# Side-chain choices for a minibinder against head decoration protein

Target, head decoration protein: MSNTFAPFGFSQHRGTGSAPTYEQTPRSIALTAGAIYAGDPVTSQADGTIAQSVAGTTQIAGIFVGCEYVSATLNRKVWSPYWPGSGSALANTTVTGYVINDPNAQFLCQSGNAGSPVAATDVGANINFAIGTGNALNGLSGAYANQATIATTATLPFRIVAVVTAPPGSNGTDSASNGNWIVVAFNNVDTKSLTGIV

Starting minibinder, 75 residues: SHHHEAEELRKMRQRLYEELKARLNRTDAANEEAYQDFFRELWDMSRRYEDVEALIIIKRINYELVQRVEAARNQ

The two are predicted to dock like this:
């Protein structure tokens, strides 16, 4: 059987026992920025803002978890799991996104629907992402791990730390099929990278 | 003990699934306020659970709700 392909971005993962509570760093979003969904990788921009990462970006700022802005339609500050895009906030107001960038953070995500599944032997390798399509109904990212990019390349944004295989029969647990679920850690994130931002 | 902890997790997971599935079945997928309230709760829940299997359940229910809303829009 196969896994249902329904990516959900990079979802904060907490282990058993002393699972960490990850701090969320506030970052500015430009009023004209395109939509950003909860679970999206985001990239630092030259003007100091964040934006949704382009698929294949190697150094990321972290994982977007939501934002605050003054809604143009409600005329009041709202908290939202996603930034809906240009025109959503009142002019001359700030949009604040919240980003997990803790070097120790780990995330649950789905692998891609083509090629080969992520195998147990891939644990410890690095991996990039595809950005997918976010869903405006629930504000969740469509991003997923791109197993075609698995390599030891130091600049890749994530490291594979586990393949999800339990419980058997649950979606995402078929490790013999594409779209299997994995846990990743940051590898090349602004707070961890040896290379600074110009 | 590990046995009691594992059994309690399985019971929690089953109760979670049953409650979310019941709510999914009674949510009017054509009523925007109703399904948006449920999406918001699913998002809030996904931030509270540490258990991978519970997160899997929440993600599945979220996906099913998306499918029902999309189907309702196409009618």
């Amino acid at each position: 059987m196969s896994n249902t392909f329904a990516p959900f971005g990079f979802s904060q993962h907490r282990g058993t026992g002393s699972a960490p509570t990850y701090e969320q760093t506030p970052r500015s979003i430009a009023l004209t920025a395109g939509a950003i969904y909860a679970g999206d990788p985001v990239t630092s921009q030259a003007d100091g803002t964040i934006a949704q990462s382009v698929a294949g970006t190697t150094q990321i700022a972290g994982i977007f978890v939501g934002c605050e802005y003054v809604s143009a339609t409600l005329n009041r500050k709202v908290w939202s799991p996603y930034w809906p895009g240009s025109g959503s906030a009142l002019a001359n107001t700030t949009v604040t996104g919240y980003v997990i960038n803790d070097p120790n953070a780990q995330f649950l995500c789905q692998s891609g629907n083509a090629g080969s599944p992520v195998a147990a032997t891939d644990v410890g390798a690095n991996i990039n992402f595809a950005i997918g399509t976010g869903n405006a109904l629930n504000g969740l990212s469509g991003a997923y791990a791109n197993q075609a990019t698995i390599a030891t390349t130091a600049t890749l944004p994530f490291r594979i730390v586990a393949v999800v295989t339990a419980p058997p029969g649950s979606n995402g647990t078929d490790s013999a099929s594409n779209g299997n679920w994995i846990v990743v850690a940051f590898n090349n994130v602004d707070t961890k990278s040896l290379t600074g931002i110009v | 003990s590990h046995h009691h902890e594992a059994e309690e997790l399985r019971k929690m997971r089953q109760r979670l699934y049953e409650e979310l599935k019941a709510r999914l079945n009674r949510t009017d997928a054509a009523n925007e306020e109703a399904y948006q309230d449920f999406f918001r709760e699913l998002w809030d829940m996904s931030r509270r659970y540490e258990d991978v299997e519970a997160l899997i359940i929440i993600k599945r229910i979220n996906y099913e709700l998306v499918q029902r809303v999309e189907a309702a829009r196409n009618q």

The site spanned several target strands and loops. Binder helix 2 lay against the target's L137 and N138 loop and a hydrophobic patch around W79 and P81. Helix 3 ran across target F8, S11 and W181, beside the loop carrying P167 and N171.

All binding effects below were estimated from computed structures, with no experimental test. Each design was made from and compared with the baseline, the best design up to that point.

## The L137 and P167 loops

The first mutation, F39->N, replaced a helix 2 ring that rested against target L137 and N138. Predicted affinity was lower, and the complex could not be modeled reliably. A small polar amide was probably a poor substitute for a broad nonpolar surface next to leucine.

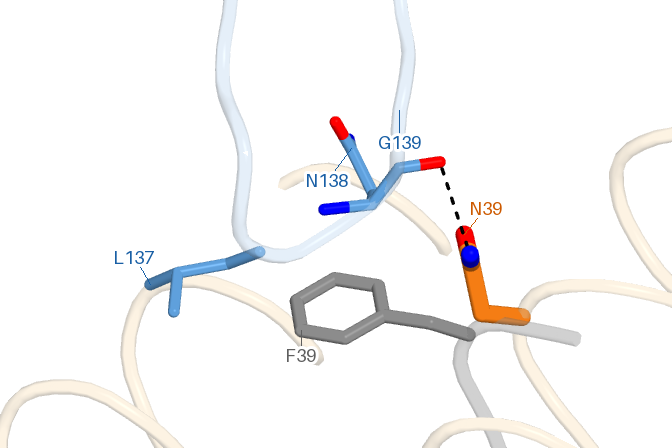
F39->N near target L137, N138 and G139, with the old side chain in gray, the new one in orange and target residues in blue. Here and below, any dashes link polar atoms that lie close in one sampled model; some don't hold up in repeat predictions, and the text doesn't count them.

On helix 3, E53->F changed a glutamate that touched target P167. Computed binding stayed about level, so the mutation was not kept. The ring reached both A166 and P167, but covering more of this loop apparently added little.

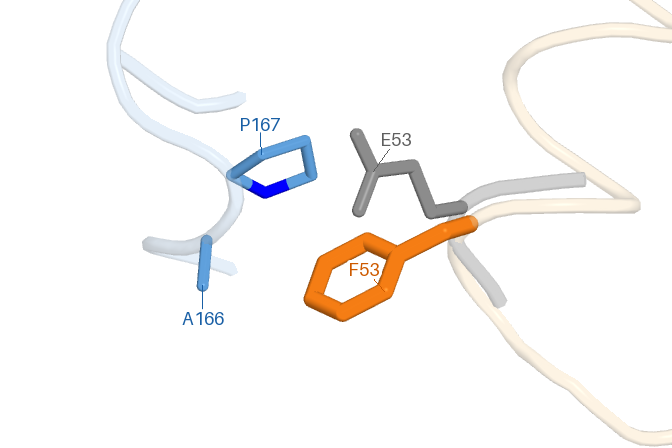
E53->F beside target A166 and P167.

Binder Q36, on helix 2, hydrogen-bonded to the backbone of target L137. With Q36->R, predicted affinity was essentially unchanged, and the baseline stood. Arginine found no consistent partner, and binder W43 lost contact with target L140, suggesting that the original hydrogen bond was dispensable.

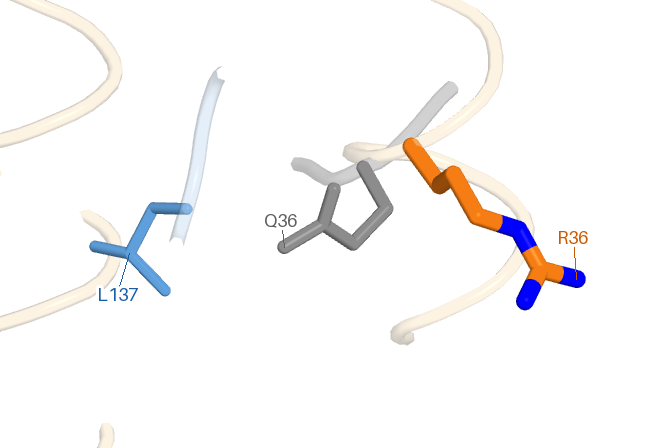
Q36->R beside target L137.

## The N138 and N171 loops

The next design paired F39->Q with R60->S. Binder F39 lay on target L137 and N138, while R60, on helix 3, leaned on target S170 and N171 and hydrogen-bonded to S170 and the N171 backbone. The pair underperformed in silico. No dependable binding mode emerged, so contacts could not show which mutation was responsible.

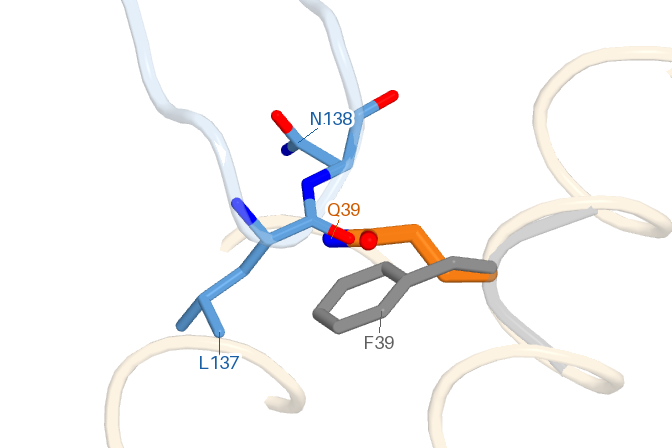
F39->Q near target L137 and N138, with the variant overlaid on the earlier design's pose.

F39->M with R60->K altered the same contacts while preserving a hydrophobic residue and a positive charge. Computed binding went down, and the binder's placement was uncertain. Matching the broad chemical classes was apparently insufficient.

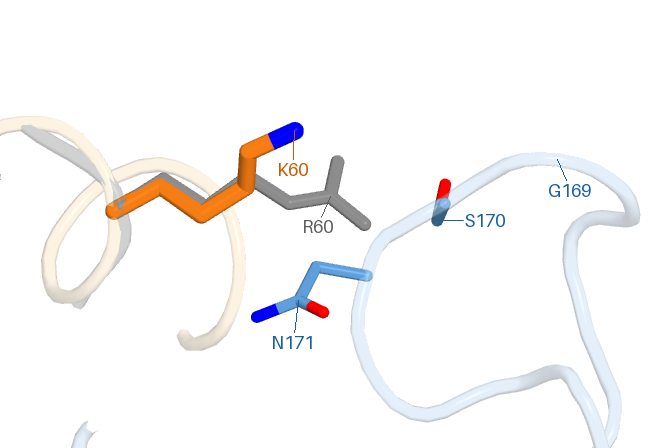
R60->K near target G169, S170 and N171, superimposed on the earlier design's pose.

F39->I with R60->A exchanged the ring at target L137 for a branched chain and the arginine at target N171 for a methyl group. This design was predicted to bind worse, again without a trustworthy pose. All three pairs lacked F39, making its loss a plausible common cause, and none was carried forward.

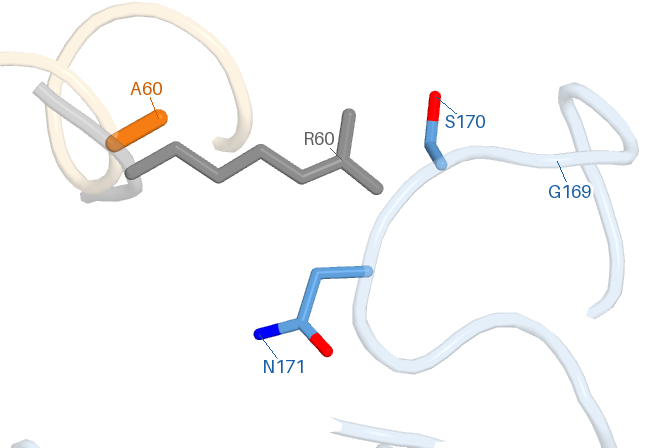
R60->A near target G169, S170 and N171.

R60->L alone replaced the arginine hydrogen-bonded to target S170 and N171. It performed about like the baseline in silico and was not adopted. Leucine touched only N171, while binder R47 gained a backbone hydrogen bond with target Q12. Arginine thus seemed replaceable, which pointed further toward F39 as the problem in those pairs.

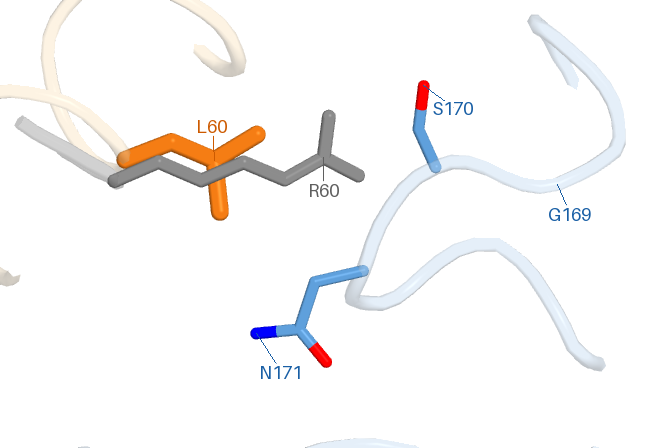
R60->L near target G169, S170 and N171.

## The patch around W79

W43->F changed a helix 2 tryptophan that contacted target A38, V65, W79, P81 and L140. Predicted affinity was much higher, and this became the baseline. Phenylalanine kept all those partners except V65, and binder R40 now lay against target W79. The smaller ring may have fitted the patch more comfortably, letting the helix settle.

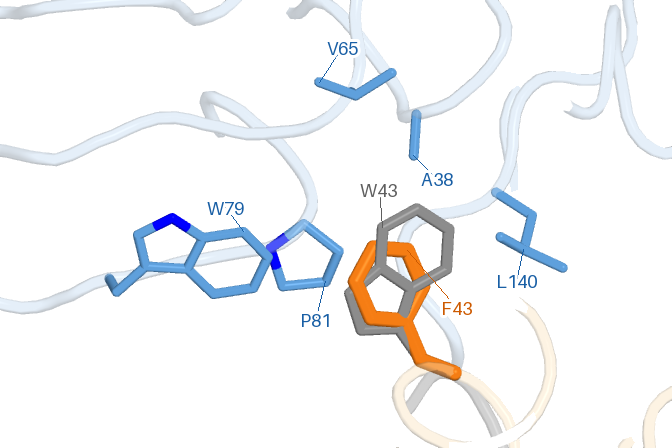
W43->F among target A38, V65, W79, P81 and L140.

F43->V then replaced the ring sitting on target A38, W79, P81 and L140. Computed binding fell sharply, so F43 stayed. Valine only grazed L140 and was probably too short to fill the patch. Of the three sizes tried here, the predictions favored the middle one.

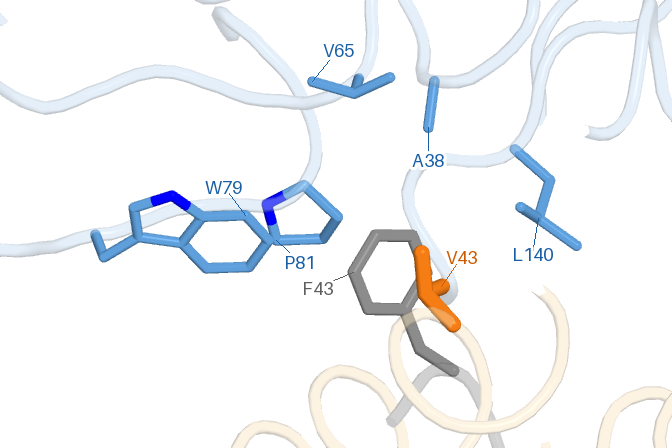
F43->V among target A38, V65, W79, P81 and L140.

## W181 and its surroundings

I56->R and K59->V came together on helix 3. Both original residues touched target W181, and K59 also contacted target F8 and hydrogen-bonded to S11. The design was predicted to bind far worse and was dropped. It gave no reliable complex. Placing a charge at a hydrophobic contact or losing the S11 bond could have been costly, but the effects were not separated.

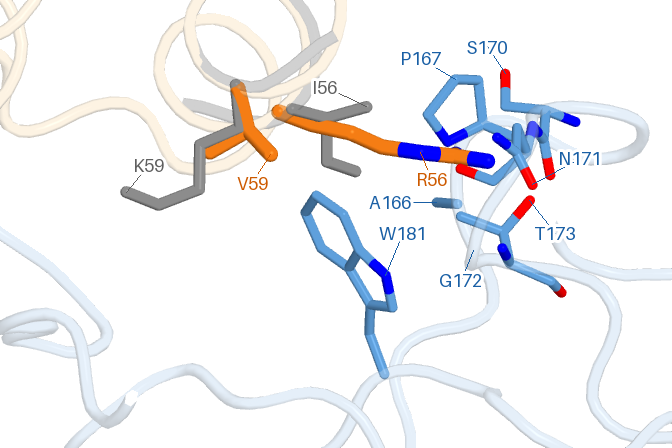
I56->R and K59->V overlaid on the earlier design's pose, with target residues including P167, N171 and W181.

E53->L replaced a glutamate that, in this baseline, touched target A166 and P167. Predicted affinity was lower, and E53 remained. Leucine kept both contacts, but the salt bridge between binder E50 and target R14 disappeared. That indirect change may have contributed, although the contacts at position 53 did not explain the result.

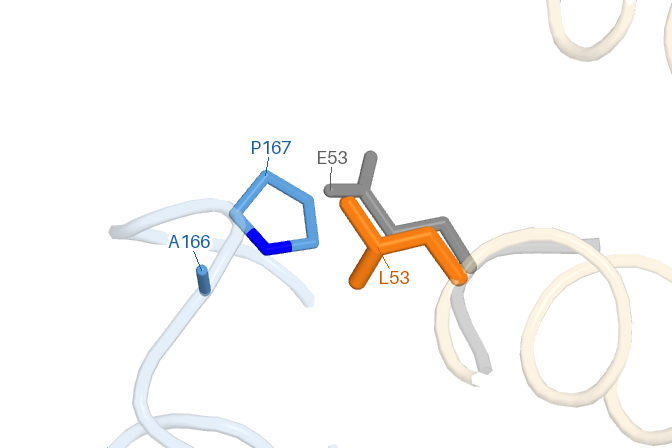
E53->L beside target A166 and P167.

K59->H changed the lysine that lay against target F8 and W181 and hydrogen-bonded to S11. Computed binding went up, and H59 joined F43 in the baseline. Histidine preserved those interactions and also fitted against S11, suggesting that a compact polar ring suited this aromatic neighborhood. Elsewhere, hydrogen bonds involving backbone atoms formed between binder R40, R47 and E50 and target W79, Q12 and H13, respectively. E50 lost its contact and salt bridge with target R14, so that bridge was evidently not essential.

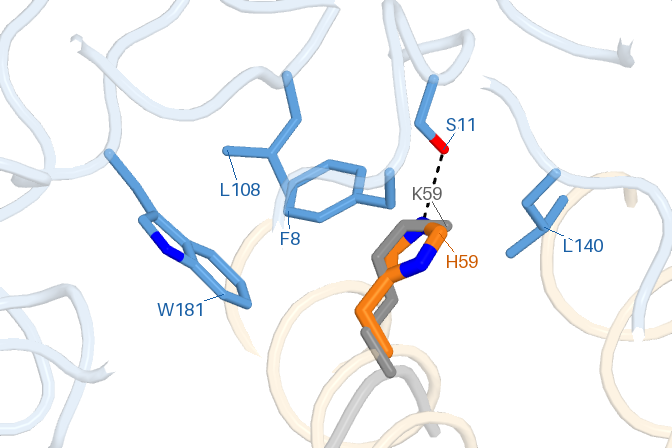
K59->H among target F8, S11, L108, L140 and W181.

E53->W and I56->Y enlarged two residues, the first touching target A166 and P167, the second target W181. The combination underperformed in silico and was set aside. W53 kept its position's contacts, Y56 reached target P167, N171, T173 and W181, and binder L55 met target L108. However, binder R60 lost its hold on target S170 and its bond to the N171 backbone. The bulky rings may have crowded this loop despite adding contacts.

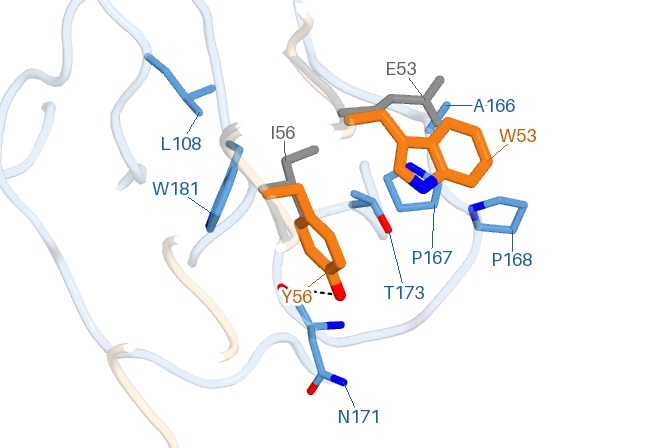
I56->Y and E53->W with target residues including A166, P167, N171, T173 and W181.

## Around N171, Q12 and N138

R60->Q put a neutral amide in place of the arginine bonded to target S170 and the N171 backbone. Predicted affinity hardly moved, and the baseline was retained. Glutamine hydrogen-bonded to N171, and binder L55 traded target H13 for L108. Binder R47 lost its backbone bond with target Q12, and H59 its close fit against target S11. These gains and losses may have canceled.

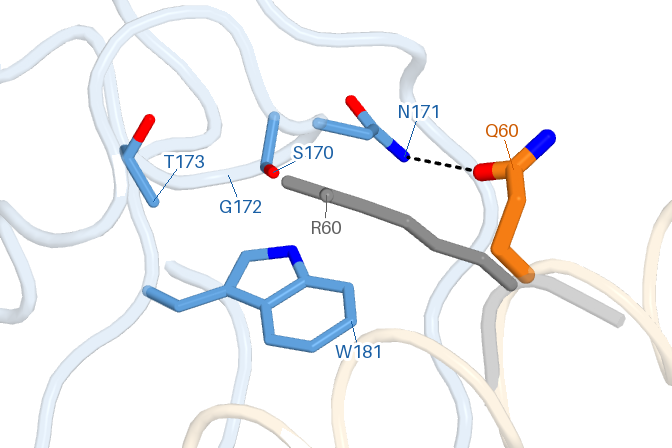
R60->Q near target S170, N171, G172, T173 and W181.

Another design combined R47->Q with R60->N. On helix 2, R47 touched target Q12 and shared a backbone hydrogen bond with it, while R60 engaged target S170 and N171. The pair outperformed the baseline in silico, and both mutations were kept. Q47 hydrogen-bonded to Q12, N60 bonded to the side chain and backbone of N171 while touching target W181, and binder E50 regained contact with target R14. The short asparagine may have matched the distance to the loop well, but neither mutation was tried alone, so the credit belonged to the pair.

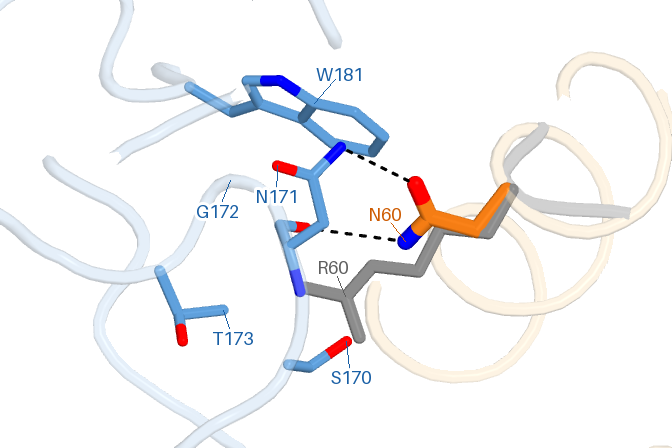
R60->N near target S170, N171, G172, T173 and W181.

F39->L with N60->M replaced the ring on target L137 and N138 and the amide at target N171 and W181. Computed binding went down, leaving the baseline in place. L39 touched only N138, M60 rested on N171 without hydrogen bonds, and binder V66 picked up target N138. Reduced coverage of L137, the lost N60 interactions, or both could have explained the decline.

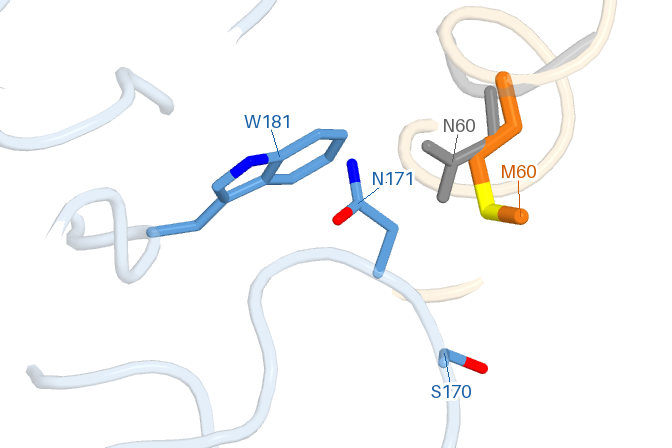
N60->M near target S170, N171 and W181.

## The interface as a whole

The best design carried W43->F, R47->Q, K59->H and R60->N. It was predicted to bind far better than the start, and its interface was modeled with confidence.

Final sequence: SHHHEAEELRKMRQRLYEELKARLNRTDAANEEAYQDFFRELFDMSQRYEDVEALIIIHNINYELVQRVEAARNQ

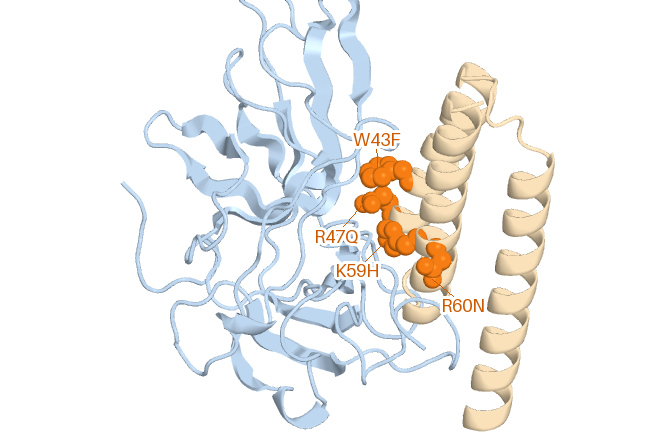
The whole final complex, with the target in pale blue, the binder in pale orange and side chains that differ from the start as orange spheres.

On binder helix 2, the predictions favored phenylalanine at both 39, against target L137 and N138, and 43, on the W79 patch. Size appeared decisive at 43, where tryptophan and valine both did much worse. On helix 3, they favored histidine at 59, combining aromatic contact with a hydrogen bond to target S11. They also favored keeping isoleucine at 56 against target W181, although it was only changed in pairs. Glutamine at 47 and asparagine at 60 were favored together, as neutral hydrogen-bonding partners for target Q12 and N171.

The predictions argued against replacing F39, combining arginine at 56 with valine at 59, or installing large aromatics at both 53 and 56. Arginine at 36 and hydrophobic residues at 53 brought no computed benefit. Overall, the modeled target favored side chains that matched the local space and polarity over those that simply touched more of it.